The target is a bacterial lysozyme.

Target sequence: MEISNKGLECIKQYEGLKLKVYPDPATGGIPWTIGYGHTKGVKKGDVITEQQAEAFLQDDLQPVYTTLRQWVNVPLNQGQFDALCSFIFNCGSGNFSGSTLLKKLNQGDYKGAAAEFSRWNKAAGKAMRGLDNRRASERQMFLS

Starting minibinder sequence: KFSEEERETYREFLREYFDGFDNFTEETFEKFIEALENYDLSDLKNFSSKDKLEFLKEIAEEVQ

Predicted structure:
Amino acid sequence: MEISNKGLECIKQYEGLKLKVYPDPATGGIPWTIGYGHTKGVKKGDVITEQQAEAFLQDDLQPVYTTLRQWVNVPLNQGQFDALCSFIFNCGSGNFSGSTLLKKLNQGDYKGAAAEFSRWNKAAGKAMRGLDNRRASERQMFLS
Amino acid sequence: KFSEEERETYREFLREYFDGFDNFTEETFEKFIEALENYDLSDLKNFSSKDKLEFLKEIAEEVQ
């Protein structure tokens, strides 16, 4: 199973597009970021096209698919798959694999798993409006 | 407490990446720095550069 166009648009909406490289705010440099959150092989001064950014996004989704195949033991419809792709892309496979969301999902408790998205809204202890909005969109897509 | 070097790094980052920076007074920047001091910034290491940037932007918006 692969992410749908609706799921891709969700990721693109919340990651945003940068065609010129930008630095990590905590380091002032590495990891350099470009496209839709892509960091692998990115160097200071890089510039890409939208087509290249799309290709990077497709590549960066491959480990996300691997994570879902490895950890999810229940059937997923397309909306559920897309929502989990967006969640893992943002929060990471480690956070997903250890989550109560995954535990409830693997028990067949889809509604309970949907309710877990909103708990993932903080950075450094700050409730982030952007993360609240992203989690709500992911939950809505999961329940669609 | 942030050093003068650290403060200038944040100022330059906001100038480059925060659209509302043109309206930042020195007073607003001091409020931004004071707000940052309330968070454990070591936890940001686990977040993407984009999410770190959004963290800084949300604080900048809140202090204006």

All structures and effects on binding described here are computed predictions, not measurements.

The first mutant is F55V+E58S, in the binder's third helix. Phe55 lies against target Ala123, Ala124, Lys126 and Met128, while Glu58 hydrogen-bonds to the target backbone at Arg129 and Gly130. Predicted binding is greatly reduced, and the binder can no longer be placed reliably. Both side chains shrink, so lost packing is plausible, but either could be responsible.

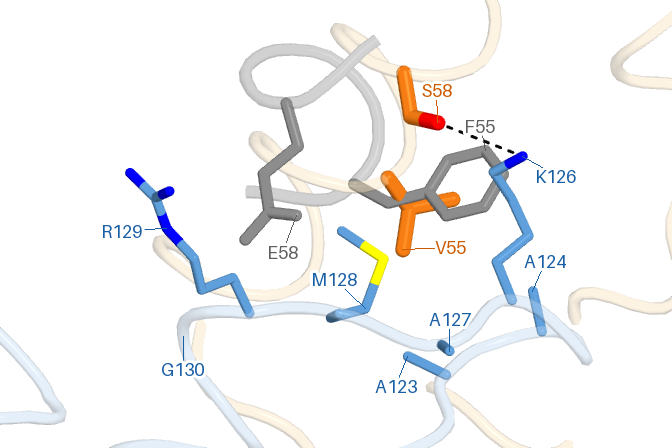
F55V+E58S near target Ala123, Lys126, Met128 and Arg129, with old side chains gray, new ones orange and target residues blue. Throughout, dashed lines are the polar contacts of just the one model drawn; some don't hold up in repeat predictions, and the text doesn't count them.

Y17W+F55M+E62S alters Phe55 along with Tyr17, which touches target Tyr22 from the first helix, and Glu62, which pairs with target Lys126. The modelled interaction gets much weaker. No dependable pose emerges, so contacts cannot separate the three changes.

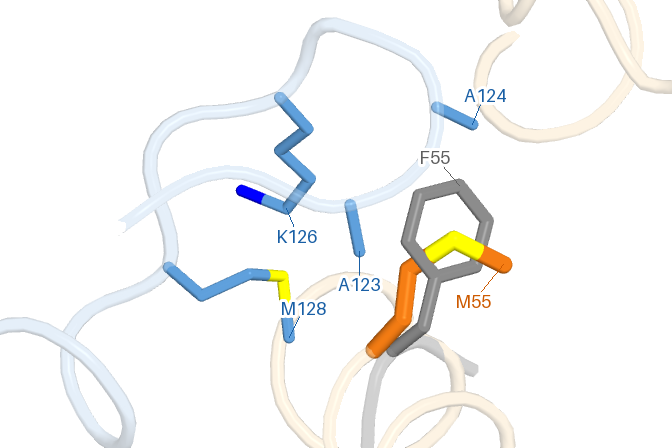
F55M laid onto the earlier pose, beside target Ala123, Ala124, Lys126 and Met128.

In L44I+L56R, loop residue Leu44 starts against target Ala123 and Ala124, and Leu56 in the third helix grazes target Pro25. This mutant is predicted to bind far worse. Its placement is uncertain, though a charge at position 56 may be hard to accommodate.

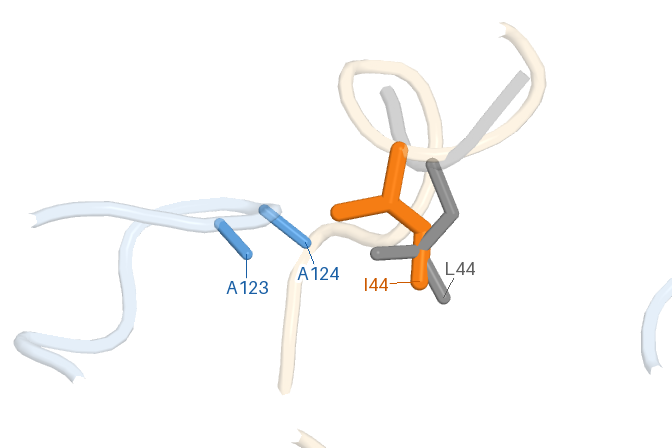
L44I laid onto the earlier pose, next to target Ala123 and Ala124.

F13M+F47N+L53I replaces Phe13, which covers target Pro23 through Pro25, Phe47, which meets target Lys122 and Ala123, and Leu53, which just reaches target Pro25. Predicted binding is reduced. Met13 and Ile53 contact only target Pro25, and Asn47 scarcely reaches its neighbors. Losing two aromatic surfaces probably costs packing.

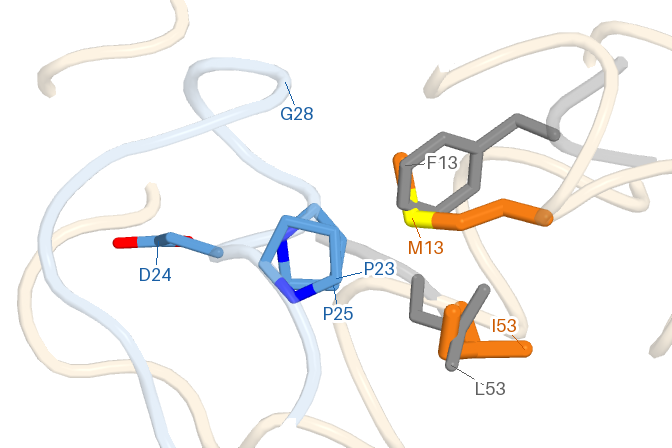
F13M+L53I beside target Pro23, Asp24, Pro25 and Gly28.

F13M+D51S+F55E changes the packing residues Phe13 and Phe55, plus Asp51, which hydrogen-bonds to target Asn90 from the third helix. It is expected to reduce affinity sharply. There is no trustworthy pose, but a carboxylate seems ill suited to the largely nonpolar patch under Phe55.

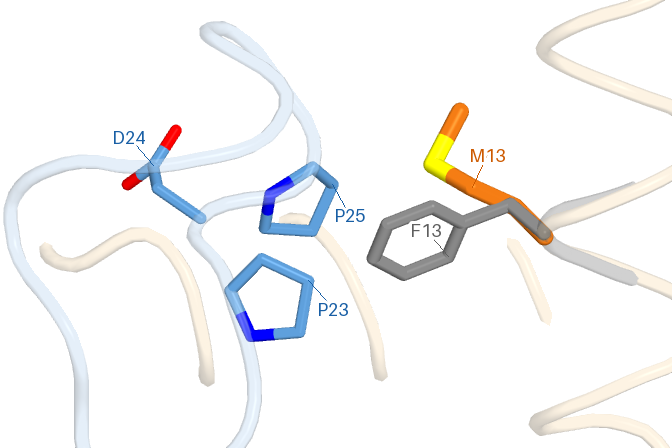
F13M laid onto the earlier pose, by target Pro23, Asp24 and Pro25.

Y10I replaces a first-helix tyrosine with no consistent target contact. Predicted binding is essentially unchanged, so the starting sequence remains the working design. Ile10 also stays clear of the target, which likely explains the indifference.

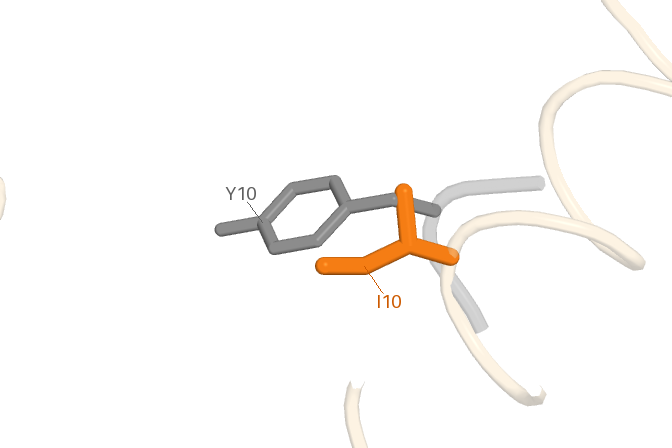
Y10I, with no target residue near enough to draw.

L41Y+F47L+E58I changes Leu41, a loop residue without a steady partner, Phe47 beside target Lys122 and Ala123, and Glu58 against target Met128 through Gly130. The modelled interaction gets stronger, and this becomes the working design. The binder shifts: Tyr41 hydrogen-bonds to target Asp24 and rests on Ala26 and Thr27, Leu47 meets target Ala123 and Leu131, and Ile58 lies against target Lys126. Binder Glu5 also gains a salt bridge to target Lys44. Tyrosine's ring and hydroxyl plausibly suit that partly polar loop, although no single change can take the credit.

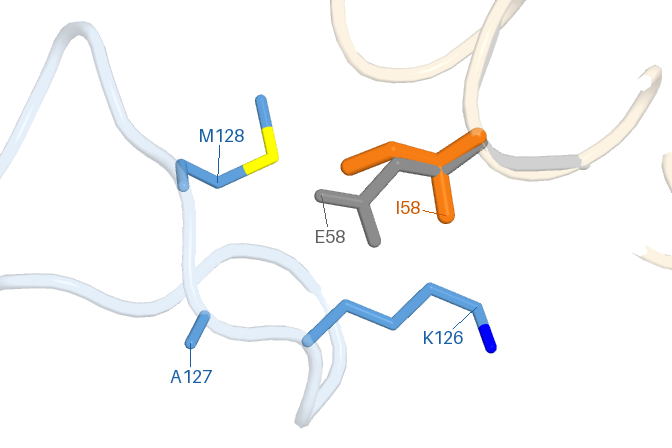
E58I near target Lys126, Ala127 and Met128, with the old binder laid onto the new pose.

L56K alone changes the leucine at the edge of target Pro25. It is predicted to weaken binding greatly. Lys56 hydrogen-bonds to that proline's backbone, but binder Phe13 loses its packing against target Pro23 and Pro25. Together with the earlier arginine, this suggests that a long, charged side chain here disturbs nearby hydrophobic packing.

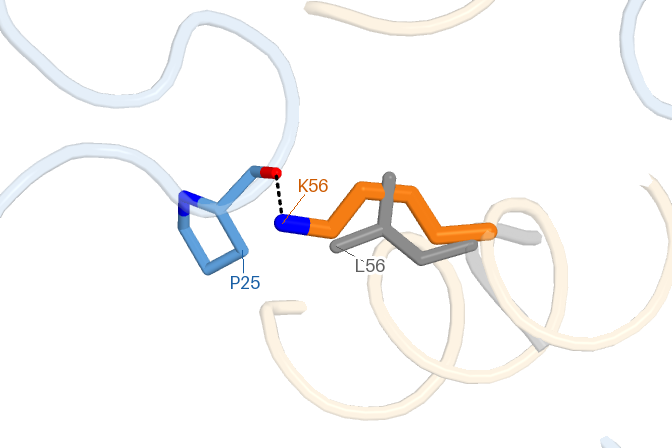
L56K beside target Pro25.

In E6T+K52I, first-helix Glu6 initially touches target Gly28, while third-helix Lys52 runs along target Asp24 through Ala26 and forms a salt bridge with the aspartate. Predicted binding falls steeply. Thr6 keeps its contact, but Ile52 moves onto target Tyr22 and Pro25, and binder Thr9 and Tyr10 lose hydrogen bonds to the target backbone. The missing charge pair is the likeliest cause, though it is not isolated.

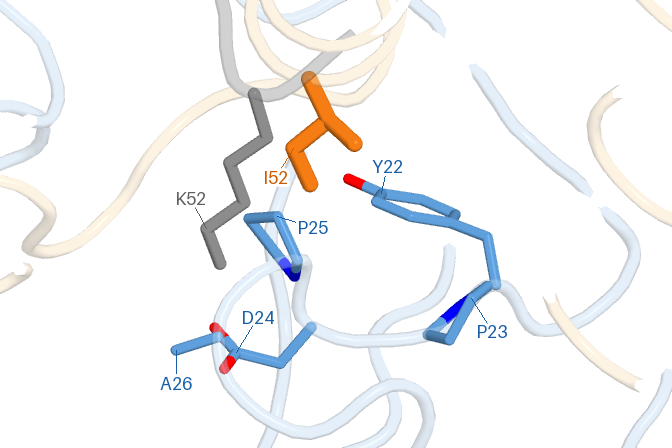
K52I along target Tyr22 through Ala26.

E6Q+T9I+S49P changes Glu6 and two hydrogen-bonding residues: Thr9, bonded to the backbone of target Gly28, and Ser49, bonded to target Tyr22 from the start of the third helix. The mutant is predicted to bind worse. Ile9 and Pro49 still touch those partners but lose the hydrogen bonds, and a new one from Gln6 to the backbone of target Thr27 apparently does not compensate.

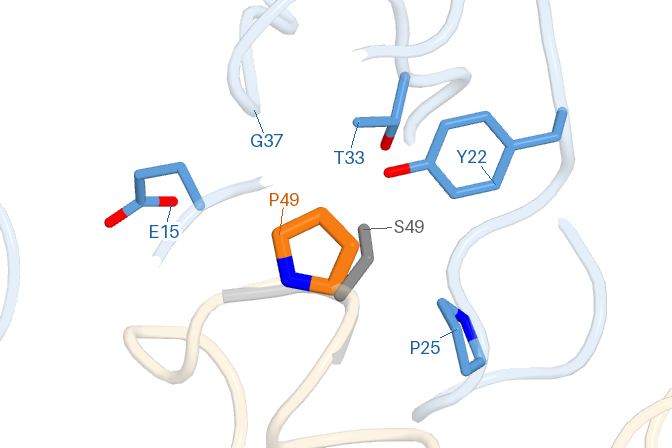
S49P near target Tyr22, Pro25 and Gly37.

Y10S+S48R replaces Tyr10, now hydrogen-bonded to the target backbone from Pro25 to Gly28, and loop residue Ser48, which touches target Glu15. The modelled interaction gets weaker. Ser10 hardly reaches the target. Arg48 forms a salt bridge with target Glu15 and contacts Phe89, but also approaches target Arg134, where repulsion may offset those gains.

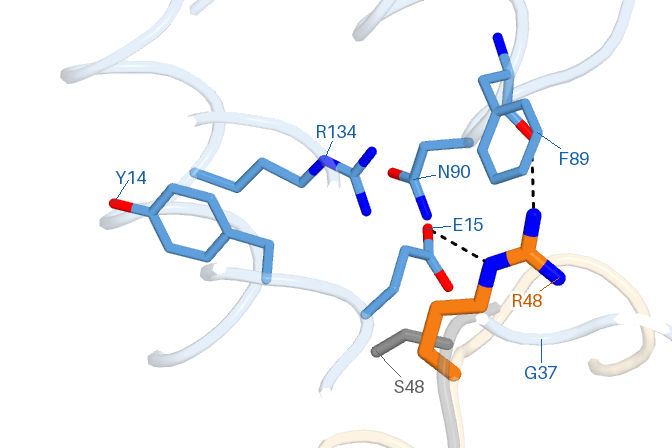
S48R among target Glu15, Phe89 and Arg134.

D51F replaces an aspartate that now rests against target Leu131. It is expected to reduce affinity greatly. Phe51 contacts target Tyr14, Gly130, Leu131 and Arg134, while binder Tyr41 and Glu54 each lose some packing. Despite its extra contacts, the ring may be too bulky, and it removes a negative charge near the target arginine.

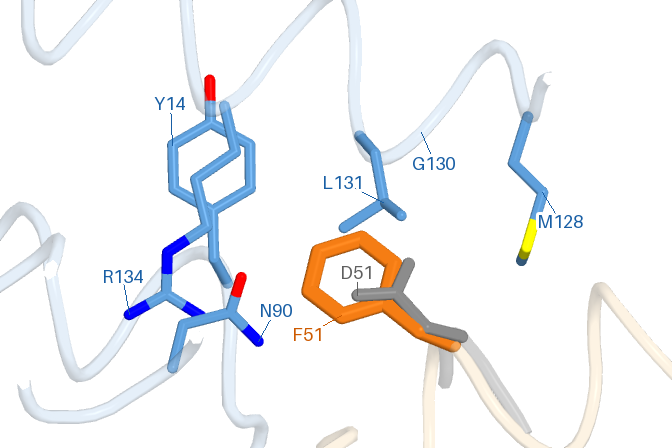
D51F among target Tyr14, Gly130, Leu131 and Arg134.

S49F changes the serine that hydrogen-bonds to target Tyr22 and touches Pro25. Predicted binding is improved, and the change joins the working design. Phe49 lies against target Lys18, Tyr22 and Pro25. An aromatic face against two rings and a lysine's aliphatic stem probably repays the lost hydrogen bond, as the smaller proline may not have.

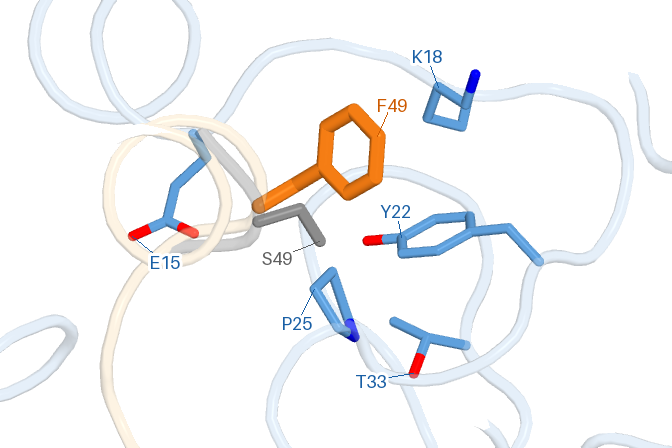
S49F beside target Lys18, Tyr22 and Pro25.

F13Y+D51E alters Phe13, on target Pro23 and Pro25, and Asp51, on target Leu131. The pair is predicted to strengthen binding, and both changes are carried forward. Tyr13 keeps the proline contacts and adds a hydrogen bond to the backbone of target Pro23. The longer Glu51 hydrogen-bonds to target Asn90 and forms a salt bridge with Arg134. Each adds polar contacts while preserving its packing, so either or both may contribute.

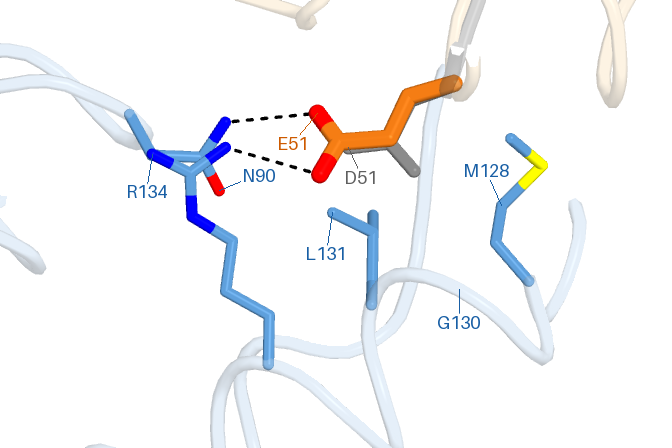
D51E near target Asn90, Leu131 and Arg134.

S48K replaces a serine that now hydrogen-bonds to the backbone of target Tyr14 and touches Glu15. Predicted binding is reduced. Lys48 contacts target Glu15 and Phe89 but gives up the hydrogen bond. As with arginine, a long cation seems less suitable here than a small hydroxyl side chain.

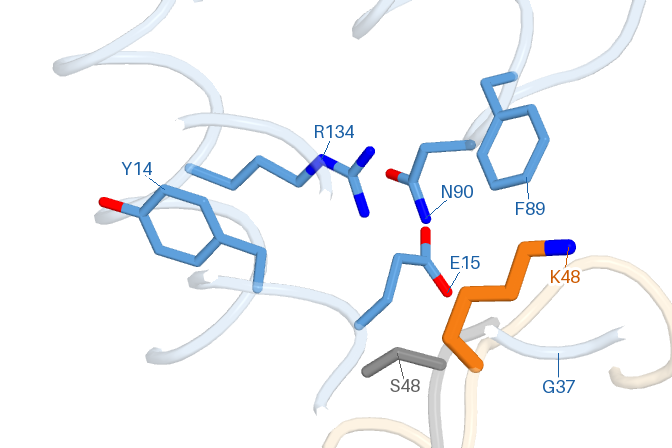
S48K near target Tyr14, Glu15, Phe89 and Arg134.

E6Y+K52Y+F55L changes Glu6 on target Gly28, Lys52 paired with target Asp24, and Phe55 on the target patch from Ala123 to Met128. The modelled interaction gets much weaker. The pose shifts, with Tyr6 reaching target Gly29 and Trp32, Tyr52 lying on target Tyr22 and Pro25, and Leu55 retaining only target Ala124. Losing the salt bridge and the phenylalanine's broad coverage is a likely explanation, consistent with earlier mutants.

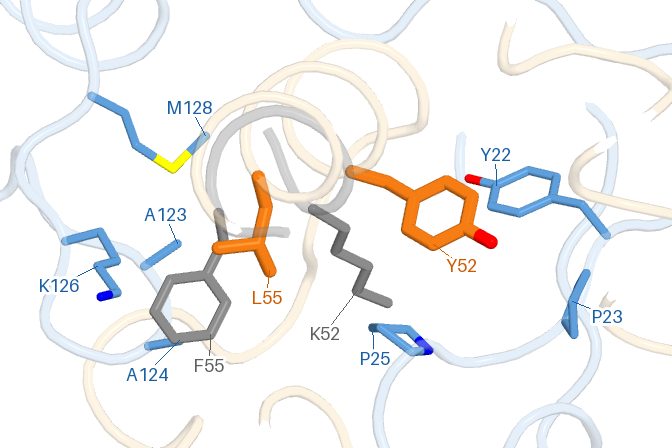
K52Y+F55L with target Tyr22, Pro25, Ala124 and Met128.

Y10N+L53I replaces Tyr10, bonded to the target backbone from Ala26 to Gly28, and Leu53, on target Pro25. Predicted binding stays about the same, and neither change is kept. Ile53 preserves the proline contact, while Asn10 only brushes the target loop. The tyrosine's hydrogen bonds may therefore be worth little, unless a new bond from the backbone of binder Asn46 to target Asn90 compensates.

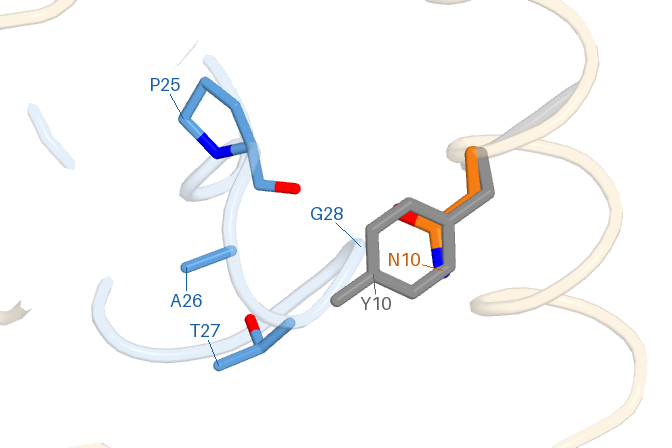
Y10N beside target Pro25 through Gly28.

E6Q on its own removes the charge from the residue touching target Gly28. Expected affinity is about unchanged, and the working design keeps Glu6. Gln6 maintains that contact and adds a hydrogen bond to the backbone of target Thr27, perhaps merely replacing one to water.

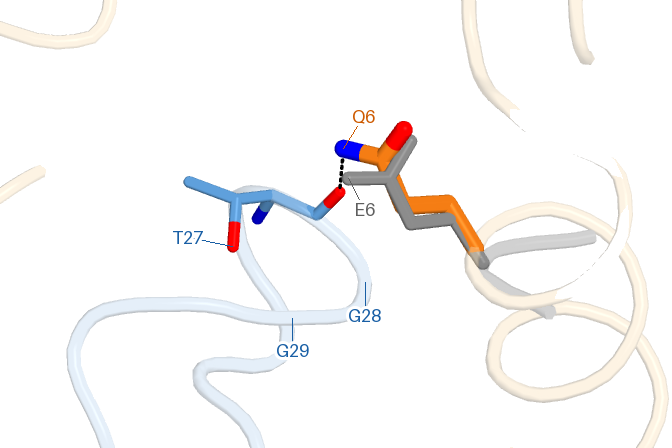
E6Q beside target Thr27, Gly28 and Gly29.

The best design overall carries F13Y+L41Y+F47L+S49F+D51E+E58I and is predicted to bind far better than the starting one.

Final sequence: KFSEEERETYREYLREYFDGFDNFTEETFEKFIEALENYDYSDLKNLSFKEKLEFLKIIAEEVQ

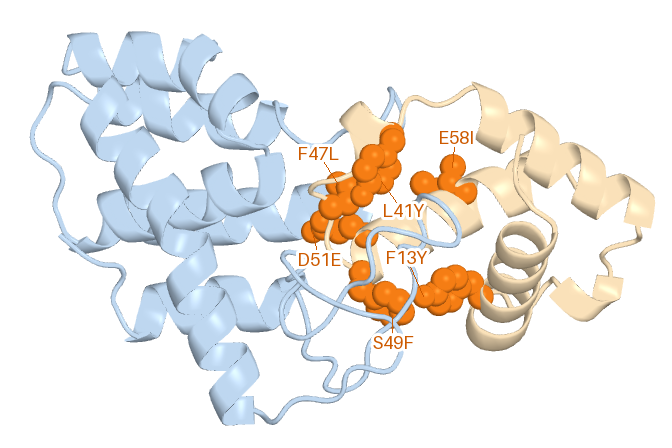
The final complex, with the target pale blue, the binder pale orange and side chains that differ from the start as orange spheres.

The predictions favor a binder that holds two regions of this lysozyme. Along the target loop from Tyr22 to Gly28, they favor aromatic side chains: binder Phe49 for packing, and Tyr13 and Tyr41 for packing plus hydrogen bonds. Beside these, binder Lys52 pairs with target Asp24, and nonpolar Leu56 sits against target Pro25. Across target Ala123 to Arg134, they favor the broad ring of binder Phe55, flanked by aliphatic Leu47 and Ile58, and an acid at binder position 51 long enough to reach target Asn90 and Arg134. Single changes support the preferences at binder positions 48, 49 and 56, and for an acid over phenylalanine at 51; the others are inferred from combined changes.

On the binder, the predictions argue against long positive side chains in place of Ser48 or Leu56, a bulky ring at 51, and giving up Lys52 or Phe55. Positions 6 and 10 appear more tolerant. An added hydrogen bond or a larger contact surface does not by itself improve predicted binding, particularly when existing contacts are lost in exchange.